# Mutational analysis of a nanobody against a bacterial DUF4440 domain-containing protein

The nanobody covers a mixed surface of its target, a bacterial DUF4440 domain-containing protein. Strands and helices present leucines, methionine and aromatic side chains among charged ones, and the adjoining loops are rich in aspartate and glutamate. None of these binders has been made or assayed, so all structures and binding effects are predictions.

Target sequence: MTNEIENVRNVLCEWYVAMENHDTKKLAAALSDTFLLIEHDELLDGKYLIEMLSGEEDSTLVANLHDFHITVSGDTAWSTHRNSEVFTSPTKEPLALEFLETVVLIKKDGNWLMDRYHATRLSPAEI

Starting nanobody: QVQLVESGGGLVQAGDSLRLSCAASGRTLKNGAMGWFRQALGKEREFVAVIKWLSGRTYYTDSVKGRFTISRDNAKNTVYLQMNSLKPEDTAVYYCARISPRAIDLYSDPSFAEYWGQGTQVTVSS

This is the structural model for those sequences.
């Protein structure tokens, strides 16, 4: 159903809005109890991810997720998409990063939760 | 907010050893990487060593392999650089840096560091 594709896309986009706003409660609420992140050669669970994101109020990450390929199958979904991020802090020039990501989601009590997150950083863009 | 403070620099002779420390304040570091960069007079800041916080894996620039060792102390939120067999070409200001987990594979490029310390001078005389 196309409404569920839009719901999945919104969960992914709104999670990055929460990150931009430093809303750690919203960030945590979007993760399943079994959440795992693969980032390069590291495997992180949801607890460690939220600890990483906490307390960075003097910096901002703005993400643009685009070129979505979303599949929904019952209470499971997966999205492959591009993520264009700009990280800003008071101490350096903005850092632009590009990613190709796959996220697996599970639906629990009517809510789509992220369960697996795998990101591959693409070649750095020059600023 | 994270603040990095280096210490342990000084004037030494070729062949001597020094140990640099970088204390991170504000937050306990749980991930990403901590590294050392150096900047000699008239040159650009260059990568020296990095330790990935979670895995403990370390990487070094070729010119310091076998002489320098990076290590961490989780309880003190501190990273160390043990510098042995120092040479005059090691003379530089040494900077501690924190590398974001999002850019952890770019640990050797100073443009991807999130936070920098003020630096500590190391001078090696012949």
């Amino acid at each position: 159903m196309t409404n569920e594709i839009e719901n999945v896309r919104n969960v992914l986009c709104e999670w990055y809005v929460a990150m931009e706003n430093h809303d750690t409660k919203k960030l945590a609420a979007a993760l399943s109890d079994t959440f795992l992140l693969i980032e390069h050669d590291e495997l992180l669970d949801g607890k460690y991810l939220i600890e990483m994101l906490s307390g960075e109020e003097d910096s901002t990450l703005v993400a643009n997720l685009h070129d979505f390929h979303i599949t929904v199958s019952g209470d499971t979904a997966w999205s492959t998409h591009r993520n264009s991020e700009v990280f800003t802090s008071p101490t350096k020039e903005p850092l632009a990063l590009e990613f190709l990501e796959t996220v697996v989601l599970i639906k629990k009590d009517g809510n789509w939760l992220m369960d697996r997150y795998h990101a591959t950083r693409l070649s750095p863009a020059e600023i | 907010q994270v603040q990095l403070v280096e210490s342990g620099g000084g004037l030494v002779q070729a062949g001597d050893s020094l140990r640099l420390s970088c204390a991170a304040s504000g937050r306990t570091l749980k991930n990403g990487a901590m590294g050392w960069f150096r900047q000699a007079l008239g040159k650009e800041r260059e990568f020296v060593a990095v330790i990935k916080w979670l895995s403990g894996r370390t990487y070094y620039t070729d010119s310091v392999k076998g002489r320098f060792t990076i290590s961490r102390d989780n309880a003190k939120n501190t990273v160390y650089l043990q510098m042995n067999s120092l040479k005059p070409e090691d003379t530089a200001v040494y900077y501690c840096a924190r590398i974001s987990p999002r850019a952890i594979d770019l640990y050797s490029d100073p443009s991807f560091a999130e936070y920098w310390g003020q630096g500590t001078q190391v001078t090696v005389s012949s």

Numbering is sequential along each chain and follows no antibody scheme. Residues belong to the binder unless labelled as the target's. Initially, the first binding loop (CDR1) rests on target M52 and G55, CDR2 meets target D41 and E42, and CDR3 supplies most of the interface, with R102 forming salt bridges to target E39, E85 and E101. Each design is built on, and compared with, the best one so far, called the template.

(1) In K52R/F112W, the lysine being replaced forms a salt bridge with target D41, and the phenylalanine lies against target L95, L97 and P124. The change is predicted to be neutral for binding and is not kept. R52 and W112 retain the same partners, which suggests that the larger side chains simply repeat the work of the old ones.

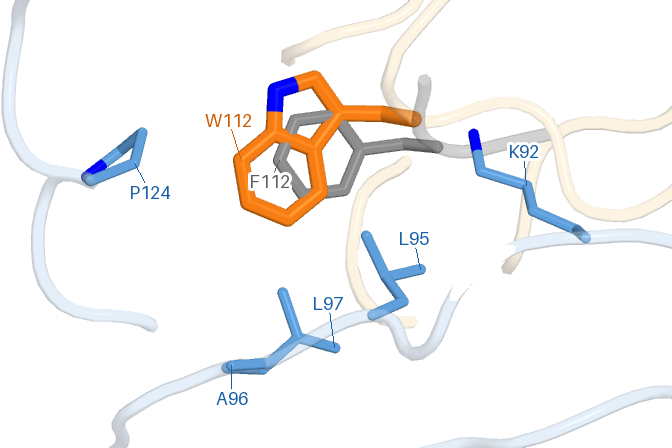
F112W is shown with target K92, L95, L97 and P124, with the old side chain in gray, the new one in orange and target residues in blue. Dashes in these pictures mark polar contacts in a single prediction; the text goes by what most predictions agree on, which may be fewer bonds.

(2) L54P replaces a CDR2 leucine that touches target E42. With proline in place, the nanobody is expected to bind far better, and this design becomes the template. P54 reaches target L44 as well as E42, while S55 gains hydrogen bonds to target E42 and R57 gains one to the backbone of target D41. Proline restricts the backbone and may hold CDR2 in a shape suited to this acidic edge.

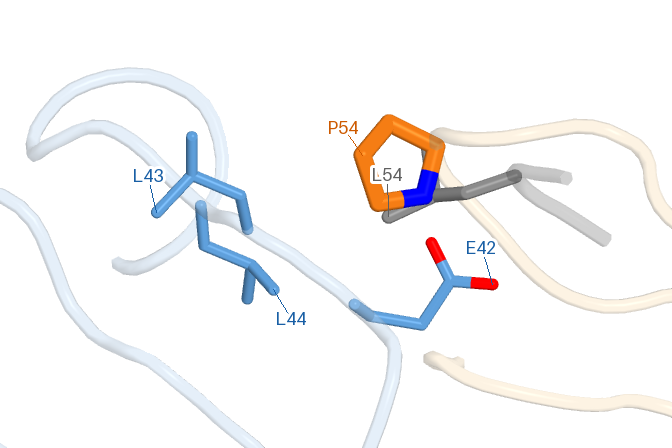
L54P is shown beside target E42, L43 and L44.

(3) S55D/S108T alters the serine that hydrogen-bonds to target E42 and a CDR3 serine with no stable partner. Predicted affinity falls relative to the template, which is retained. Neither new residue holds a target contact, and the bonds from position 55 disappear. Repulsion between D55 and target E42 is a likely cause, although the two mutations are not separated.

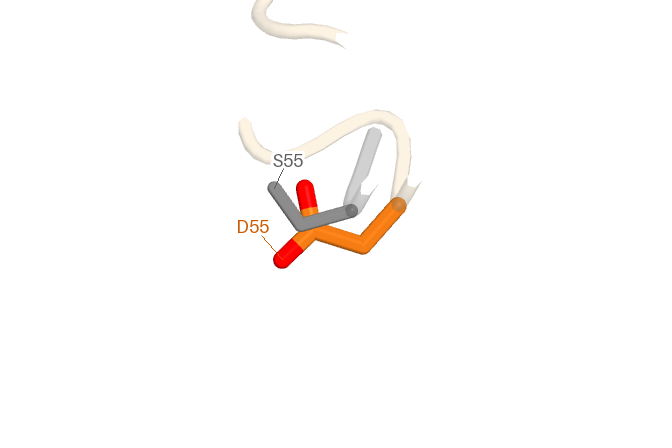
S55D is shown with the old binder laid onto the new pose and no target residue near enough to draw.

(4) S111K changes a CDR3 serine that makes a backbone hydrogen bond to target K92. Modelled binding is steady, and the template stands. The bond survives, as might be expected of a main-chain interaction, although R27 loses its contact with target E57.

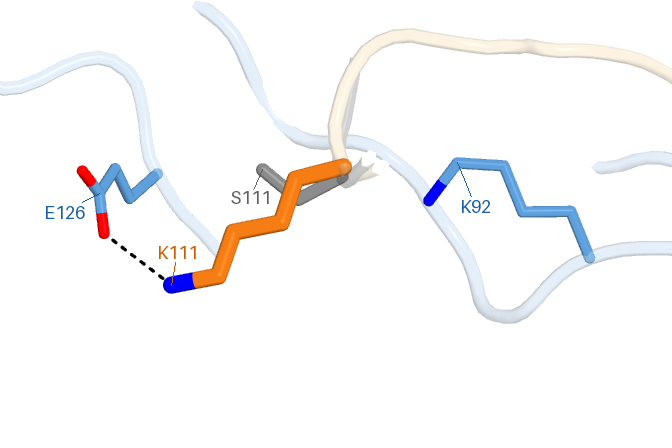
S111K is shown with target K92 and E126.

(5) S100A removes the hydroxyl from a CDR3 serine that only grazes target L95 and L97. The variant is predicted to bind about as well as the template and is not adopted. A100 still brushes target L95, so the hydroxyl appears to contribute little.

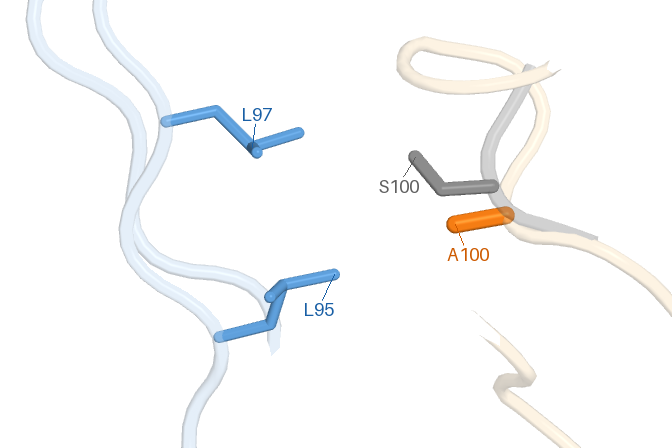
S100A is shown near target L95 and L97.

(6) K52P puts proline in place of the lysine paired with target D41. The mutation hurts predicted binding and is discarded. P52 has no lasting target contact, and both P54 and S55 lose interactions with target E42. Since arginine is tolerated here, loss of the positive charge is a plausible cause, perhaps together with distortion of the loop.

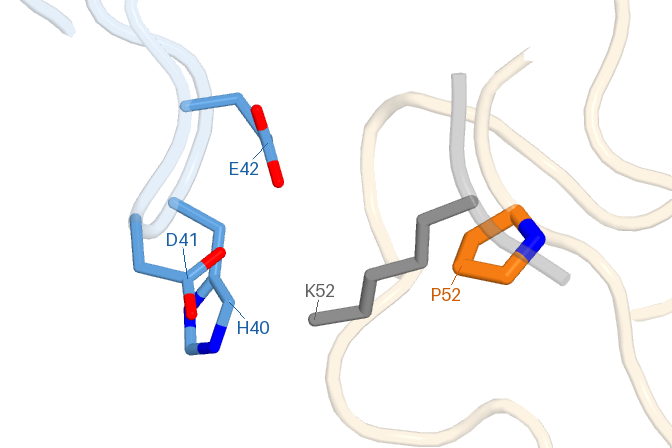
K52P is shown with target H40, D41 and E42.

(7) K30L/S111Q replaces a CDR1 lysine salt-bridged to target E51 and the serine bonded to target K92. With both in place, the nanobody is expected to bind much the same, so the template is unchanged. L30 lets go of the target, whereas Q111 keeps the backbone bond. The salt bridge from K30 therefore seems dispensable.

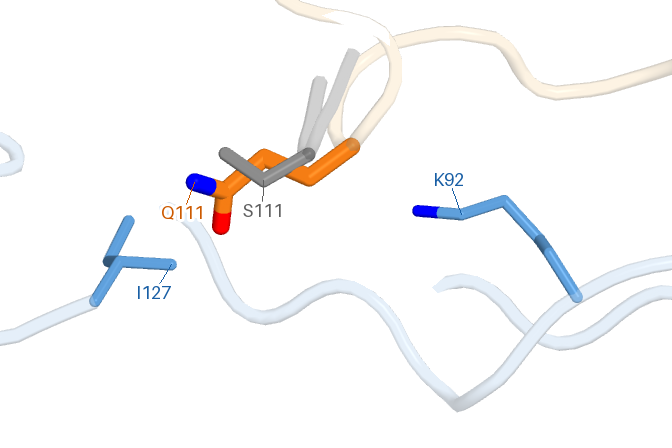
S111Q is shown with target K92 and I127.

(8) A103M/A113V enlarges two CDR3 alanines, the first resting on target R121 and the second in marginal contact with target K92. Computed affinity drops, and neither mutation is kept. M103 lies against target L95 and L97, V113 remains peripheral, and the binder shifts, losing the bond from V2 to target D58. The shift may mean that position 103 lacks room for methionine, though valine could also contribute.

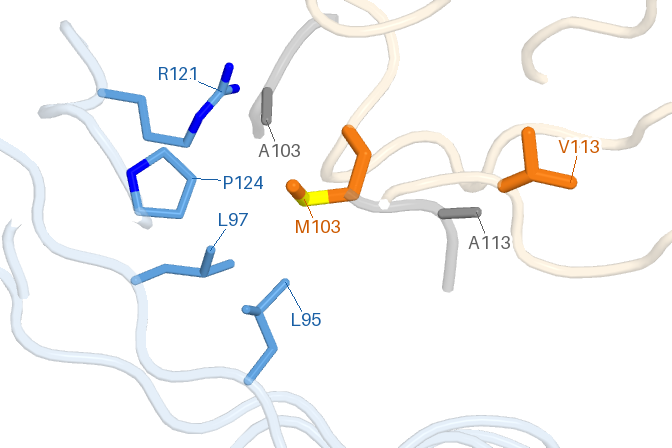
A103M and A113V are shown with target L95, L97, R121 and P124.

(9) P101W/E114L replaces a proline touching target M52 and a glutamate that contacts target F87 and makes a backbone hydrogen bond to target S89. Predicted binding is higher, and both mutations enter the template. W101 spreads across target M19, L49, M52, L53 and F87, while L114 meets target S59 and S89 and makes a backbone bond to target T91. The indole probably buries hydrophobic surface, and leucine removes a negative charge near the target's acidic loop, but their shares of the gain are unknown.

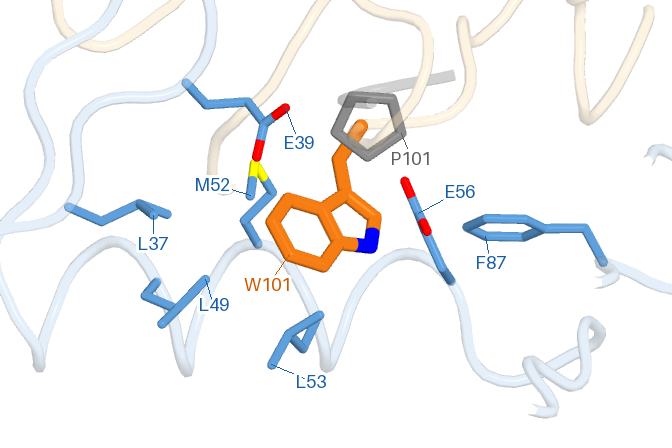
P101W is shown among target L37, E39, L49, M52, L53, E56 and F87.

(10) A103E/Y115I alters the alanine now against target L97 and a tyrosine that touches target D58 and hydrogen-bonds to the backbone of target S59. The variant is predicted to be a far worse binder than the template and is dropped. No reliable pose emerges, so contacts cannot explain the result.

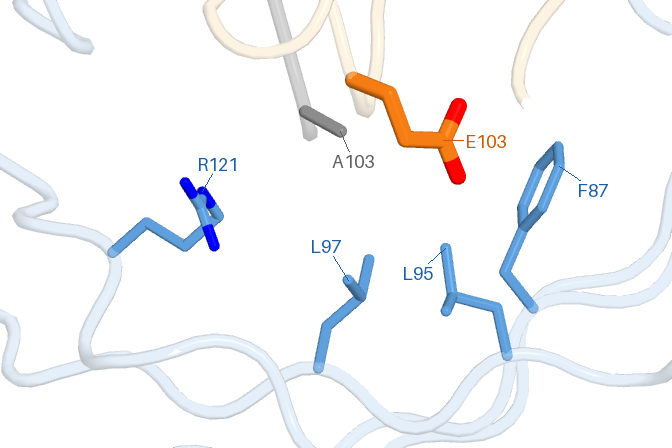
A103E is shown with target F87, L95, L97 and R121.

(11) S111K recurs on the current template, where the serine still makes its backbone bond to target K92. The change is neutral for computed binding and is not carried forward. K111 preserves the bond, and although W101 loses contact with target F87, the side chain at position 111 again seems to matter little.

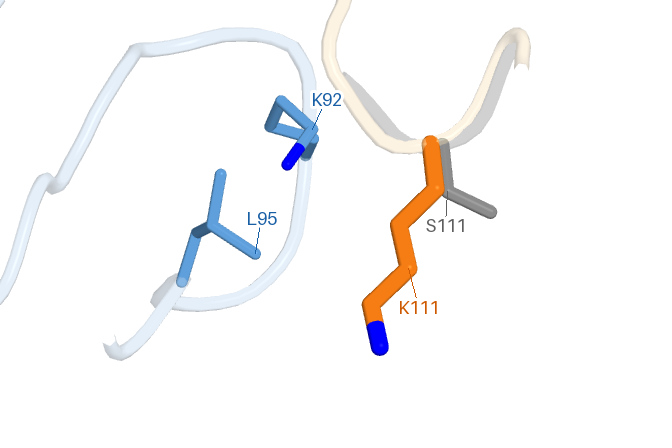
S111K is shown with target K92 and L95.

(12) P54L/A103Y reverts the proline lying on target L44 and Y48 and enlarges the alanine beside target L97. With this pair, the nanobody is expected to bind far worse, and the template stands. L54 only skims target E42 and L44, while Y103 contacts target F87 and L97. Reversing the mutation from design 2 probably explains part of the loss, and bulk at position 103 may add to it.

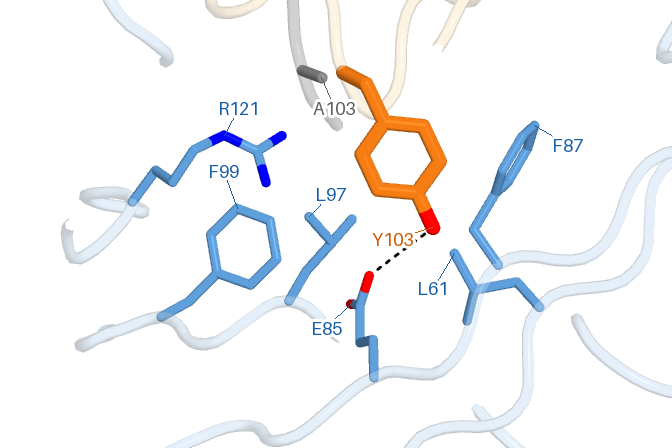
A103Y is shown among target L61, E85, F87, L97, F99 and R121.

(13) S100A/F112Y changes a serine that scarcely reaches target F87 and the phenylalanine lying on target L95 and L97. Predicted affinity rises, and this design becomes the template. A100 grazes target L95 and Y112 keeps both leucines. Elsewhere, R27 gains a salt bridge to target D58 and R102 settles against target E39, while R57 loses its salt bridge to target D41. Because S100A alone is neutral on an earlier template, the tyrosine or the combination is probably responsible, but the local contacts do not show why.

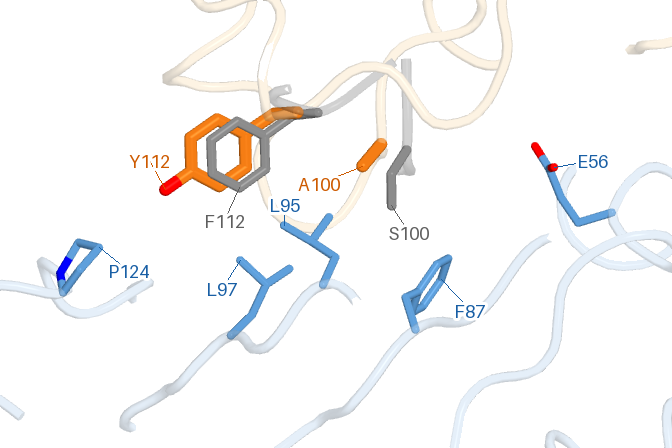
S100A and F112Y are shown with target E56, F87, L95, L97 and P124.

(14) R27E/L29H replaces a CDR1 arginine paired with target E57 and D58 and a leucine resting on target G55. Modelled binding is lower, and the pair is rejected. E27 only brushes target G55 and E56, H29 has no stable partner, and N31 loses hydrogen bonds to target Y48 and E51. Charge reversal beside an acidic loop is a likely penalty, as is the loss of leucine packing.

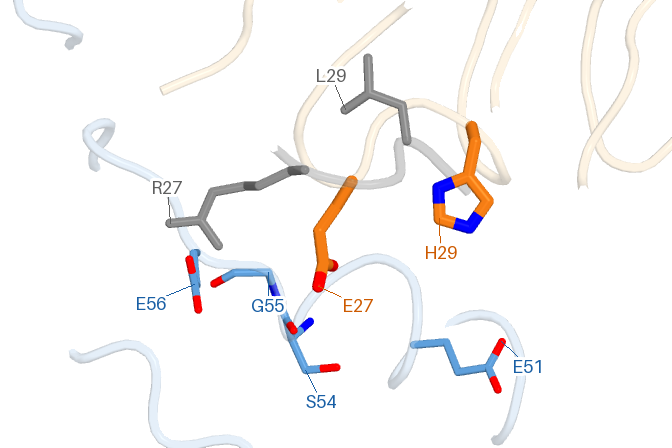
R27E and L29H are shown with target E51, S54, G55 and E56, with the old binder laid onto the new pose.

(15) K30S/D105V changes a lysine now at the fringe of target E51 and M52 and an aspartate that touches target H40 and forms a salt bridge with target R121. The variant is predicted to bind far more weakly than the template and is set aside. S30 stays peripheral, and V105 keeps the histidine contact without the salt bridge. Given the tolerance of K30L in design 7, losing the aspartate is the likelier cause.

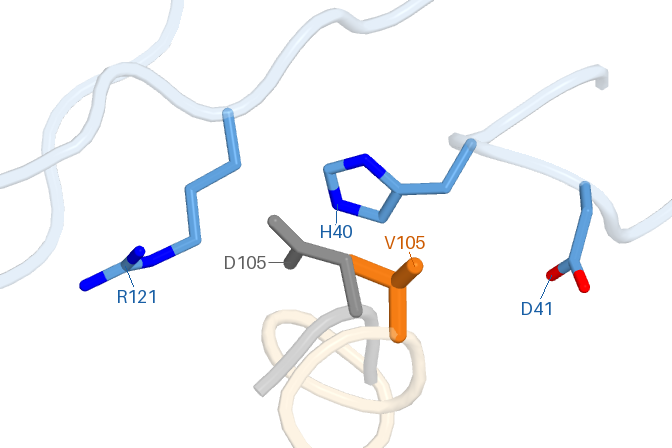
D105V is shown with target H40, D41 and R121.

(16) K30Q/D105H replaces the same peripheral lysine and the same partner of target R121. The change greatly hurts predicted binding, and the template is retained. Q30 makes no lasting contact, H105 lies against target R121 without a salt bridge, and the binder shifts. As in design 15, the result suggests that packing cannot substitute for a negative charge at position 105.

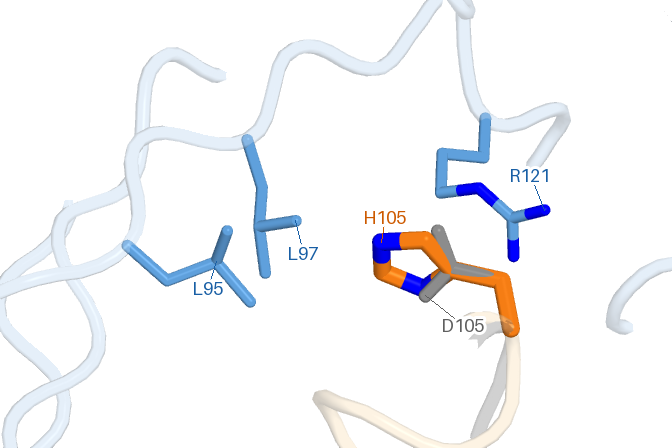
D105H is shown with target L95, L97 and R121, with the old binder laid onto the new pose.

The best overall is design 13, which carries L54P/S100A/P101W/F112Y/E114L. It is predicted to bind far better than the starting nanobody, with a confidently modelled interface.

Final sequence: QVQLVESGGGLVQAGDSLRLSCAASGRTLKNGAMGWFRQALGKEREFVAVIKWPSGRTYYTDSVKGRFTISRDNAKNTVYLQMNSLKPEDTAVYYCARIAWRAIDLYSDPSYALYWGQGTQVTVSS

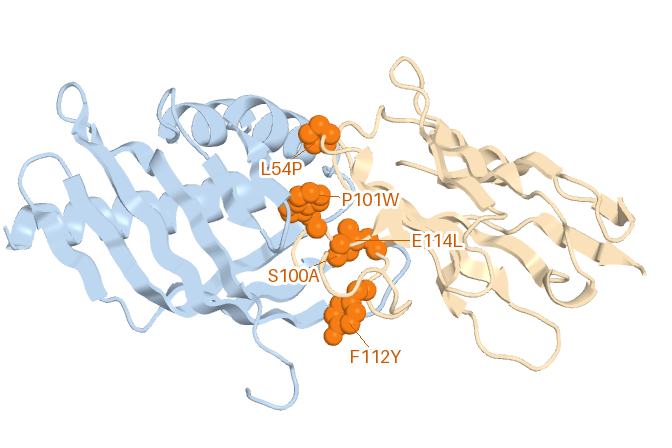
The final complex is shown with the target in pale blue, the binder in pale orange and the side chains that differ from the start as orange spheres.

Against this target, the predictions favor matched charges around hydrophobic CDR3 contacts. Basic side chains face the acidic patches: R27 at target E57 and D58, and K52 at target D41 and E42. R57, R98 and R102 make similar pairings, though they are never mutated. D105 supplies the opposite charge for target R121.

Proline at position 54, against target L44 and Y48, gives the clearest single gain in predicted binding. Tryptophan at 101, over target L44 and M52 in the final model, is favored together with leucine at 114. An aromatic ring at 112 covers target L95 and L97, with tyrosine favored alongside A100. Positions 30 and 111 appear more permissive.

The predictions argue against proline at 52 and, on the evidence of paired mutations, against acidic residues at 27 or 55, side chains larger than alanine at 103, and removal of the negative charge at 105.